Nanobody mutations at the surface of an Ignavibacteria ABM domain protein

The surface covered by the binder lay mostly across helices of the target, an ABM domain-containing protein from an Ignavibacteria bacterium, and extended onto neighboring strand and loop residues. The binder was a 117-residue nanobody, numbered sequentially along its chain. All structures and binding outcomes described here were computed, and none came from an assay.

Target sequence: MDKKIFWVLDTEIKDGKTDEVKSLMNEMIDFTQKNEPGAVHYEWFISSDSKKCTLFEHYSDSDAAMVHLNSFGKNFGMRFMSLLAVKKYVVFGKPDENLKNALDKLGCIYMESISGFSKIINFCYCF

Starting binder sequence: QVQLVESGGGLVQPGGSLRLSCAASRSIDGLTAMGWYRQAPGKERESVASHNILGRTKYADSVKGRFTISRDNAKNTVYLQMNSLKPEDTAVYYCTTFDLWSLDDSWGQGTQVTVSS

The two are predicted to dock like this:
């Protein structure tokens, strides 16, 4: 039940790279949506001055998060790092040993859940 | 799998310097984390220096200001510059790499560093 992993990634867009970032974003969203059923929520946010991006990513469990990290490394990672500077990476949940090993190499801040709730809205089932 | 071969260890007097090298069998890049660990006799292996995928460098408190981790991607080589060596730095030093796109977590065979009069 407490298997979910999510994180917030704060970045700055490198000077003159906003259009390239938007192109990369569209590719990463499309790839993730089509290929990663364990990516429950995946969303990019941009500041009003277009200088910062924040990514909110929610994975159903540690294995789903690992699939995403591997896909990112294979398909997008070098391009991502050429366009964005990562400023803060905060991971929420309780990563398993395998995921924690990978996340340690990424240099995140870990935050465990204390208490809270999530709701599921079933509008799609109401016909 | 990445193969890692350390070199540059040896016997050195206190206050001396050594530069450890770690040759990787394939390309290292900006998605490769790298590190140096050491293990003294009868002690647990400990992290000495690391450079993570986001470009952040960390050092054990006992080596800050004396050791510097670096890399030369063109040579597929990771370095540890060790200055102002102390007898407490005597250990086997291991190079490690982690590559995000392959998920390889690789370790070298180790190289001995001995600091003694």

Initially, the binder's CDR1 loop lay against target Gly73, Gly77, Met78 and Lys105. CDR2 met target Val86, Lys105 and Leu106, while CDR3 reached the helical stretch from Met66 to Lys74, along with Asn101, Ala102 and Lys105. At each step a script mutated the parent sequence, meaning the best design so far, and the variant was compared with that parent.

Step 1. Taken together, isoleucine 53 to asparagine and leucine 54 to glycine appeared to disfavor predicted binding strongly. In the parent's CDR2, Ile53 had touched target Lys105 and Leu106, with a backbone hydrogen bond to Lys105, and Leu54 had touched target Val86 and Leu106. The variant could not be placed reliably on the target. Removing two nonpolar side chains probably left this hydrophobic patch poorly covered.

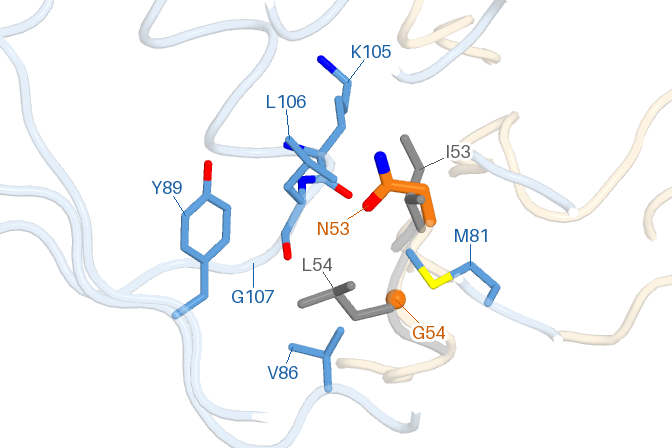
Binder Ile53 to Asn and Leu54 to Gly, laid onto the parent's pose near target Val86, Lys105 and Leu106, with old side chains gray, new ones orange and target residues blue. Dashes in these pictures mark polar contacts in a single prediction; the text goes by what most predictions agree on, which may be fewer bonds.

Step 2. The mutations were asparagine 52 to tyrosine and phenylalanine 98 to tryptophan. Predicted affinity for the target worsened greatly. Binder Asn52 in CDR2 and Phe98 in CDR3 had both rested against target Lys105, and Phe98 also against Ala102. Both replacements added bulk near one lysine, but with no dependable pose, crowding remained a conjecture.

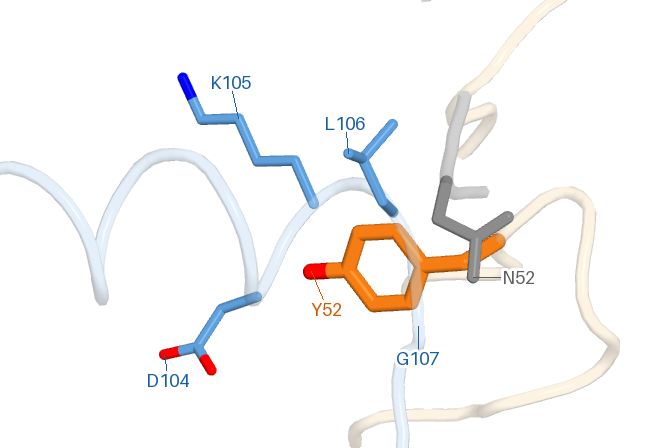
Binder Asn52 to Tyr beside target Asp104, Lys105, Leu106 and Gly107.

Step 3. The variant with leucine 31 to isoleucine and asparagine 52 to serine lost much of its predicted affinity. In CDR1, Leu31 had covered target Gly73, Gly77 and Met78, whereas Ile31 held no lasting contact. Binder Ser52 met target Leu106 instead of Lys105. The binder shifted, picking up contacts at target Leu106 and Gly107 but losing the backbone bond from its Ile53 to target Lys105. Branching near the backbone may have suited the flat, glycine-bearing helix poorly.

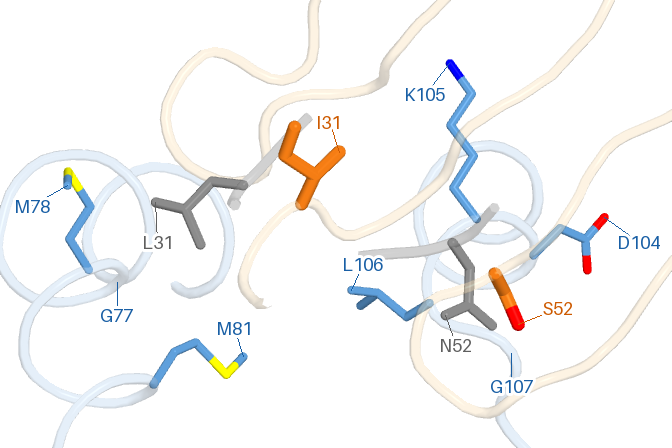
Binder Leu31 to Ile and Asn52 to Ser, with target Gly77, Met78, Lys105 and Leu106.

Step 4. Leucine 54 to phenylalanine and phenylalanine 98 to tyrosine, when placed in the parent sequence, shifted predicted binding unfavorably. Binder Phe54 kept target Val86 and exchanged Leu106 for Met81 and Tyr89, while Tyr98 retained target Ala102 and Lys105. Binder Asn52 gained a hydrogen bond to the target Leu106 backbone, but Ile53 lost its backbone bond to Lys105. The larger ring at 54 may have unsettled CDR2.

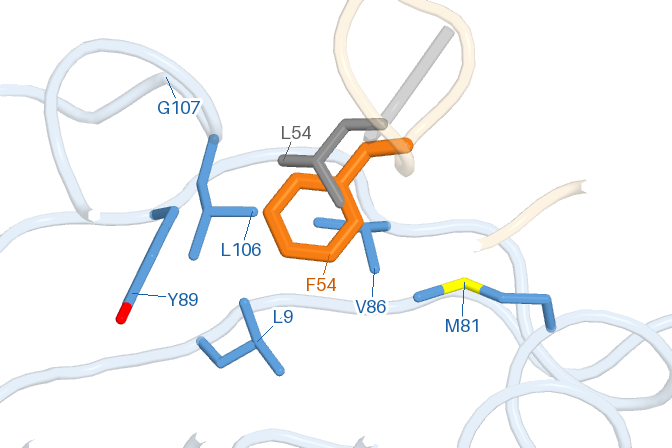
Binder Leu54 to Phe among target Met81, Val86, Tyr89 and Leu106.

Step 5. When the binder took on phenylalanine 98 to tryptophan and aspartate 99 to serine, the result was an improvement in predicted binding. Binder Trp98 met target Ala102 and Lys105 as phenylalanine had, and position 99 made no persistent contact in either form. Binder Asp105 gained a salt bridge to target Lys105, and Leu54 reached target Gly107. Binder Trp101 gained target Met78 but gave up Gly73 and its hydrogen bond to Asn70, and Leu31 also left Gly73. The broader ring may have covered the lysine's hydrocarbon stem better, although neither mutation was isolated. Both were carried forward, and the result pointed to Tyr52 as the likelier problem in step 2.

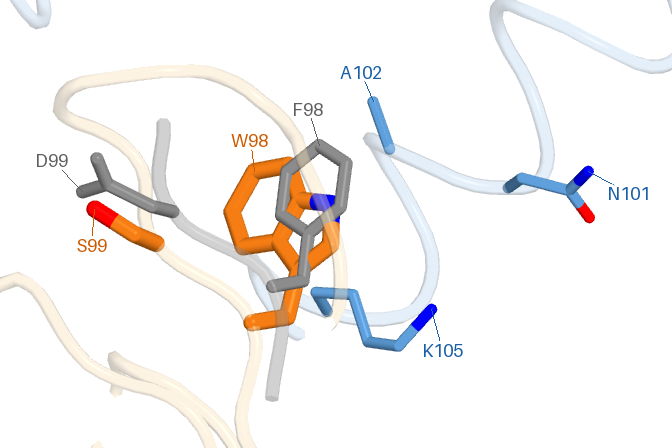
Binder Phe98 to Trp and Asp99 to Ser near target Asn101, Ala102 and Lys105.

Step 6. Binding was examined for arginine 56 to asparagine with serine 102 to threonine, and the result was a predicted gain over the parent sequence. In CDR2, Arg56 had donated a hydrogen bond to the target Gly107 backbone, which the shorter Asn56 only grazed. Binder position 102 in CDR3 had no stable contact before or after. Binder Leu54 left target Gly107, reached Tyr89 and formed a backbone hydrogen bond with Leu106. The benefit may therefore have come indirectly, through better seating of CDR2. Both mutations were carried forward.

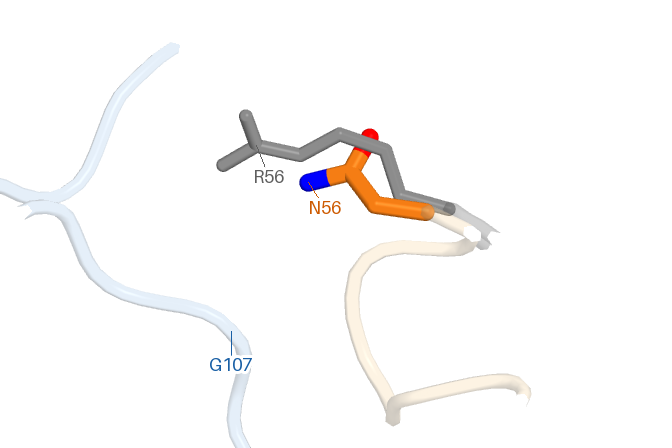
Binder Arg56 to Asn beside target Gly107.

Step 7. As a pair, leucine 100 to alanine and tryptophan 101 to methionine appeared to disfavor binding in the prediction. Binder Leu100 in CDR3 had lain against target Phe72, Gly73 and Leu106, whereas Ala100 only brushed Leu69, Gly73 and Leu106. Binder position 101 moved from target Met78 to Gly73, and Leu54 lost its packing against Tyr89 and Leu106. Alanine was probably too short to fill the nonpolar space leucine had occupied.

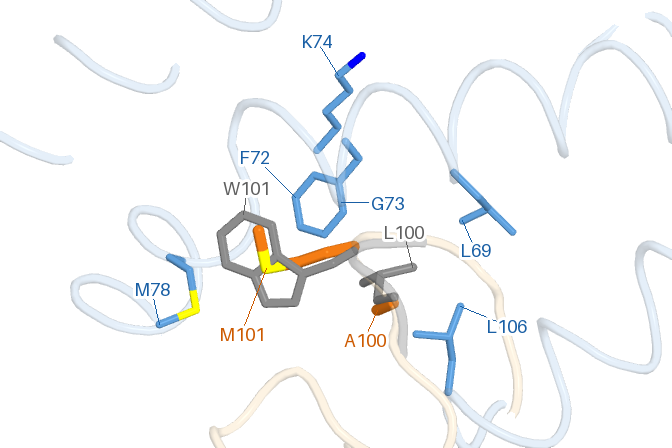
Binder Leu100 to Ala and Trp101 to Met, with target Phe72, Gly73, Met78 and Leu106.

Step 8. This step introduced leucine 100 to glutamine and leucine 103 to isoleucine. Expected affinity for the target fell sharply. No trustworthy pose emerged to show what became of the contacts of binder Leu100, or of Leu103 with target Asn70. A polar amide would plausibly fit poorly between target Phe72 and Leu106, though the altered branching at 103 could also have contributed.

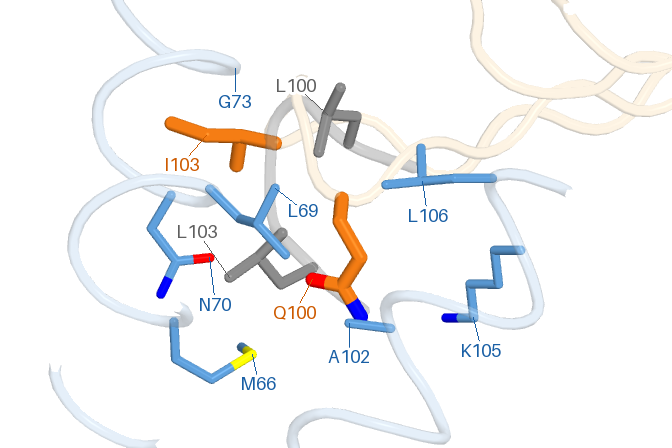
Binder Leu100 to Gln and Leu103 to Ile, with target Met66, Asn70, Gly73 and Leu106.

Step 9. The variant carrying asparagine 52 to phenylalanine and leucine 54 to valine lost predicted affinity. Binder Phe52 added target Asp104 to asparagine's contacts with Lys105, Leu106 and Gly107. Binder Val54 kept the backbone bond to target Leu106 but touched Gly107 instead of Tyr89, and Asn56 gained a hydrogen bond to the Gly107 backbone. The added contacts may not have offset valine's shorter reach or the removal of a polar group at 52.

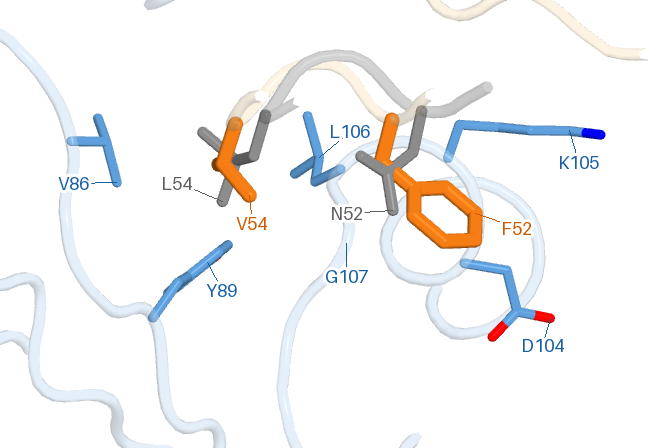
Binder Asn52 to Phe and Leu54 to Val, with target Val86, Tyr89, Asp104 and Leu106.

Step 10. Placed in the parent sequence, isoleucine 53 to tryptophan and leucine 54 to valine moved predicted binding far in the unfavorable direction. The arrangement became too uncertain to assign contacts. Since Val54 had permitted a pose in step 9, suspicion fell on Trp53, which was perhaps too large to sit against target Leu106 while bonding to the Lys105 backbone.

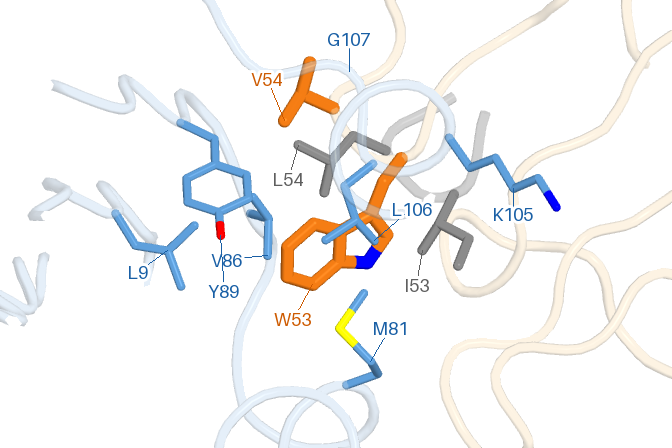
Binder Ile53 to Trp and Leu54 to Val near target Val86, Tyr89, Lys105 and Leu106.

Step 11. With glycine 30 to asparagine and leucine 103 to asparagine, the binder showed a large loss of predicted binding. Position 30 in CDR1 had no consistent target contact in either form. Binder Leu103 had rested on target Asn70, but Asn103 only skimmed Met66 and Asn70, and binder Trp101 lost Met78. CDR3 may have needed leucine's nonpolar surface against this helix, or replacing the flexible glycine may have strained CDR1.

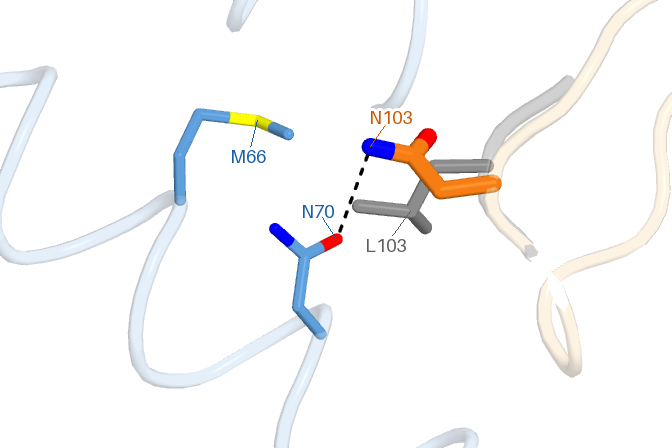
Binder Leu103 to Asn beside target Met66 and Asn70.

Step 12. Binding was assessed for aspartate 29 to tyrosine with leucine 54 to phenylalanine, and the result was a predicted loss relative to the parent sequence. In CDR1, Tyr29 scarcely reached target Met78, which aspartate had contacted. Binder Phe54 retained all of leucine's contacts and added target Leu9 and Met81, while Leu100 traded target Leu106 for Leu69. As in step 4, a ring at 54 reached more residues without a better outcome, and the contacts did not clearly explain why.

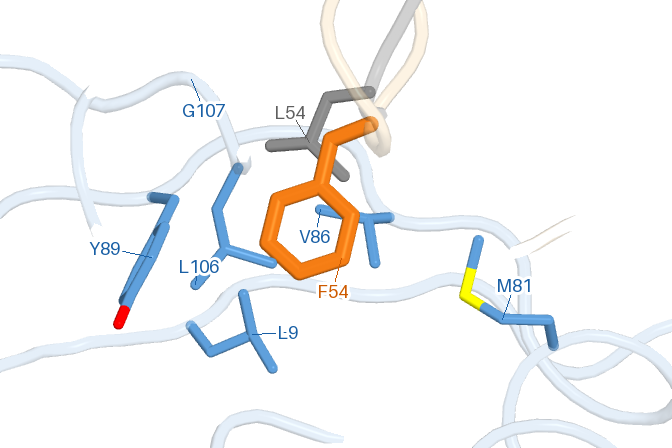
Binder Leu54 to Phe among target Leu9, Met81, Val86, Tyr89 and Leu106.

Step 13. In combination, isoleucine 53 to threonine and leucine 103 to arginine appeared to disfavor modelled binding heavily. No credible complex was obtained. Threonine put a hydroxyl where isoleucine had met target Leu106, and arginine put a charge where leucine had met target Asn70. Either loss of nonpolar packing could have been responsible.

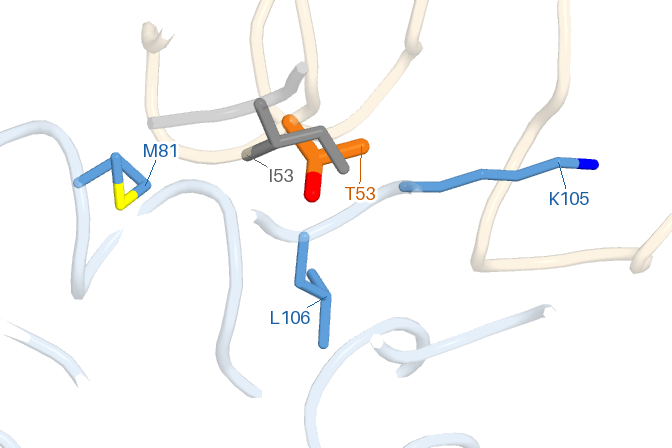
Binder Ile53 to Thr near target Met81, Lys105 and Leu106.

Step 14. The changes were aspartate 29 to asparagine and tryptophan 101 to arginine. Predicted affinity for the target was roughly maintained. Binder Asn29 preserved the contact with target Met78, while Arg101 lay on Gly73 rather than Met78. Neither the charge at 29 nor the ring at 101 seemed essential, which suggested that Ala100 had been the costlier mutation in step 7. The parent sequence was retained.

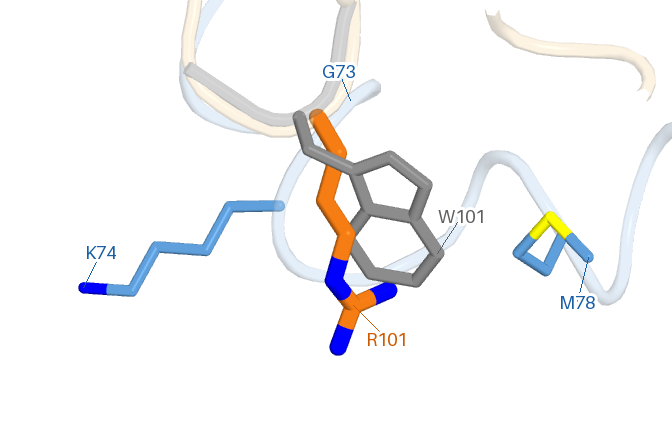
Binder Trp101 to Arg, with target Gly73, Lys74 and Met78.

Step 15. The variant with isoleucine 28 to leucine and tryptophan 98 to phenylalanine gave up predicted affinity. Position 28 in CDR1 formed no regular contact with either side chain. Binder Phe98 still met target Ala102 and Lys105, while binder Asn52 lost Lys105 and binder Asp105 gained a hydrogen bond to target Asn101. The result was consistent with a preference for tryptophan at 98, although an indirect effect of Leu28 could not be excluded.

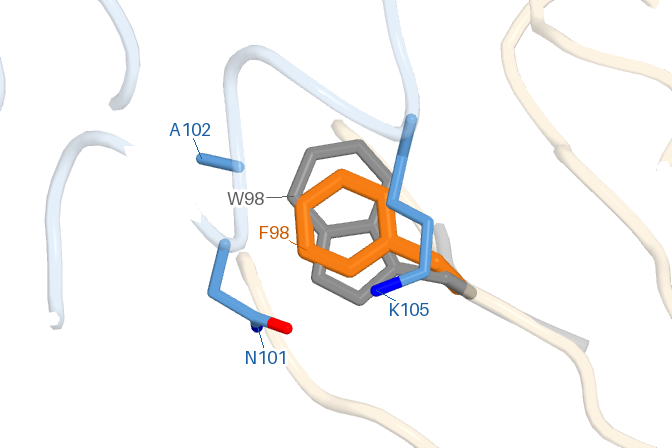
Binder Trp98 to Phe near target Asn101, Ala102 and Lys105.

Step 16. Leucine 31 to valine and asparagine 52 to glutamine, introduced into the parent sequence, shifted computed binding unfavorably. Binder Val31 kept target Gly77 but exchanged Met78 for Gly73. Binder Gln52 gained a hydrogen bond to the target Asp104 backbone and lost Leu106. Despite added contacts from binder Ile53, Leu54 and Leu100, the original side chains apparently matched these surfaces better in length and shape.

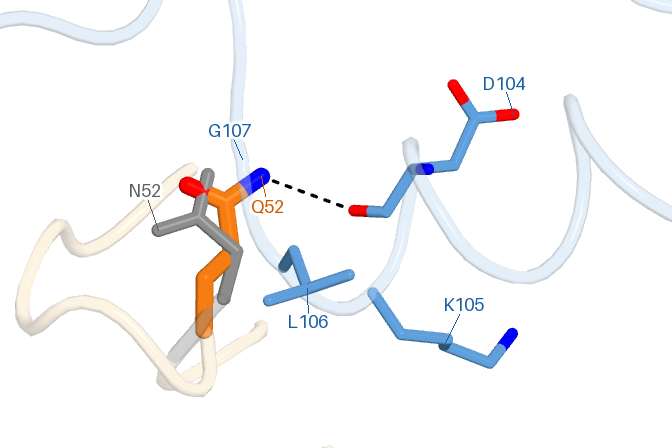
Binder Asn52 to Gln beside target Asp104, Lys105, Leu106 and Gly107.

Step 17. Giving the binder asparagine 52 to alanine and tryptophan 98 to glutamine resulted in a large loss of predicted binding. Binder Ala52 made only glancing contact with target Asp104 through Gly107, and Gln98 kept Lys105 but lost Ala102. Binder Leu100 also left target Phe72 and Gly73, and Trp101 moved from Met78 to Gly73. Reduced packing around target Lys105 may have loosened CDR3 more widely.

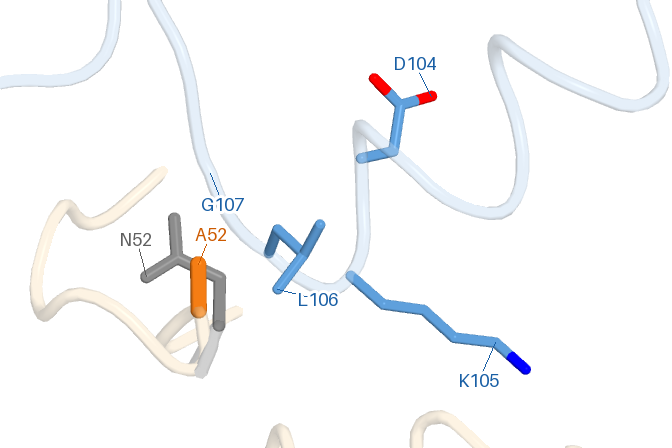
Binder Asn52 to Ala beside target Asp104, Lys105, Leu106 and Gly107.

The best design was the product of step 6, combining arginine 56 to asparagine, phenylalanine 98 to tryptophan, aspartate 99 to serine and serine 102 to threonine. It was predicted to bind far better than the starting nanobody, and its interface was modelled with confidence.

Final binder sequence: QVQLVESGGGLVQPGGSLRLSCAASRSIDGLTAMGWYRQAPGKERESVASHNILGNTKYADSVKGRFTISRDNAKNTVYLQMNSLKPEDTAVYYCTTWSLWTLDDSWGQGTQVTVSS

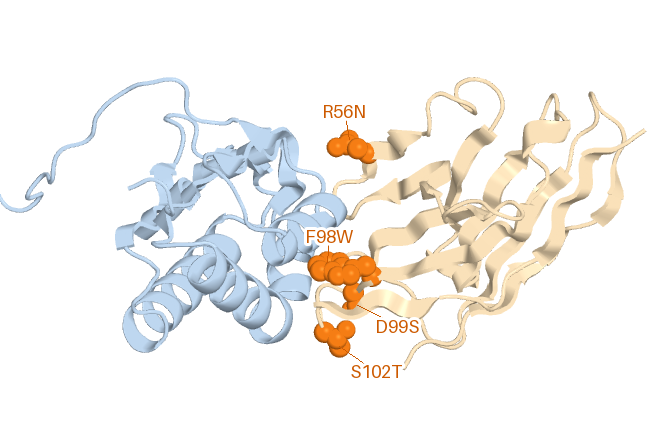
The whole final complex, with the target pale blue, the binder pale orange and side chains that differ from the start shown as orange spheres.

Because every step paired two mutations, preferences at single positions remained inferences. The predictions favored a binder that enclosed target Lys105 and Leu106. This involved a compact amide at binder position 52, backbone hydrogen bonds from Ile53 and Leu54, a broad aromatic ring at 98 over target Ala102 and Lys105, and a salt bridge from binder Asp105. Medium-sized aliphatic side chains were favored for the remaining packing: Ile53 on target Leu106, Leu54 on Val86 and Tyr89, Leu31 on Gly77 and Met78, Leu100 on Phe72, Gly73 and Leu106, and Leu103 on Asn70. Small polar residues suited binder positions 56, 99 and 102, while 29 and 101 tolerated some change.

The predictions argued against polar or much smaller residues at the aliphatic positions, large rings at 52, 53 and 54, and side chains branched near the backbone in place of leucine. Every variant that replaced binder Leu31, Asn52, Ile53, Leu54, Leu100 or Leu103 was predicted to bind less well than its parent, even when it touched more of the target.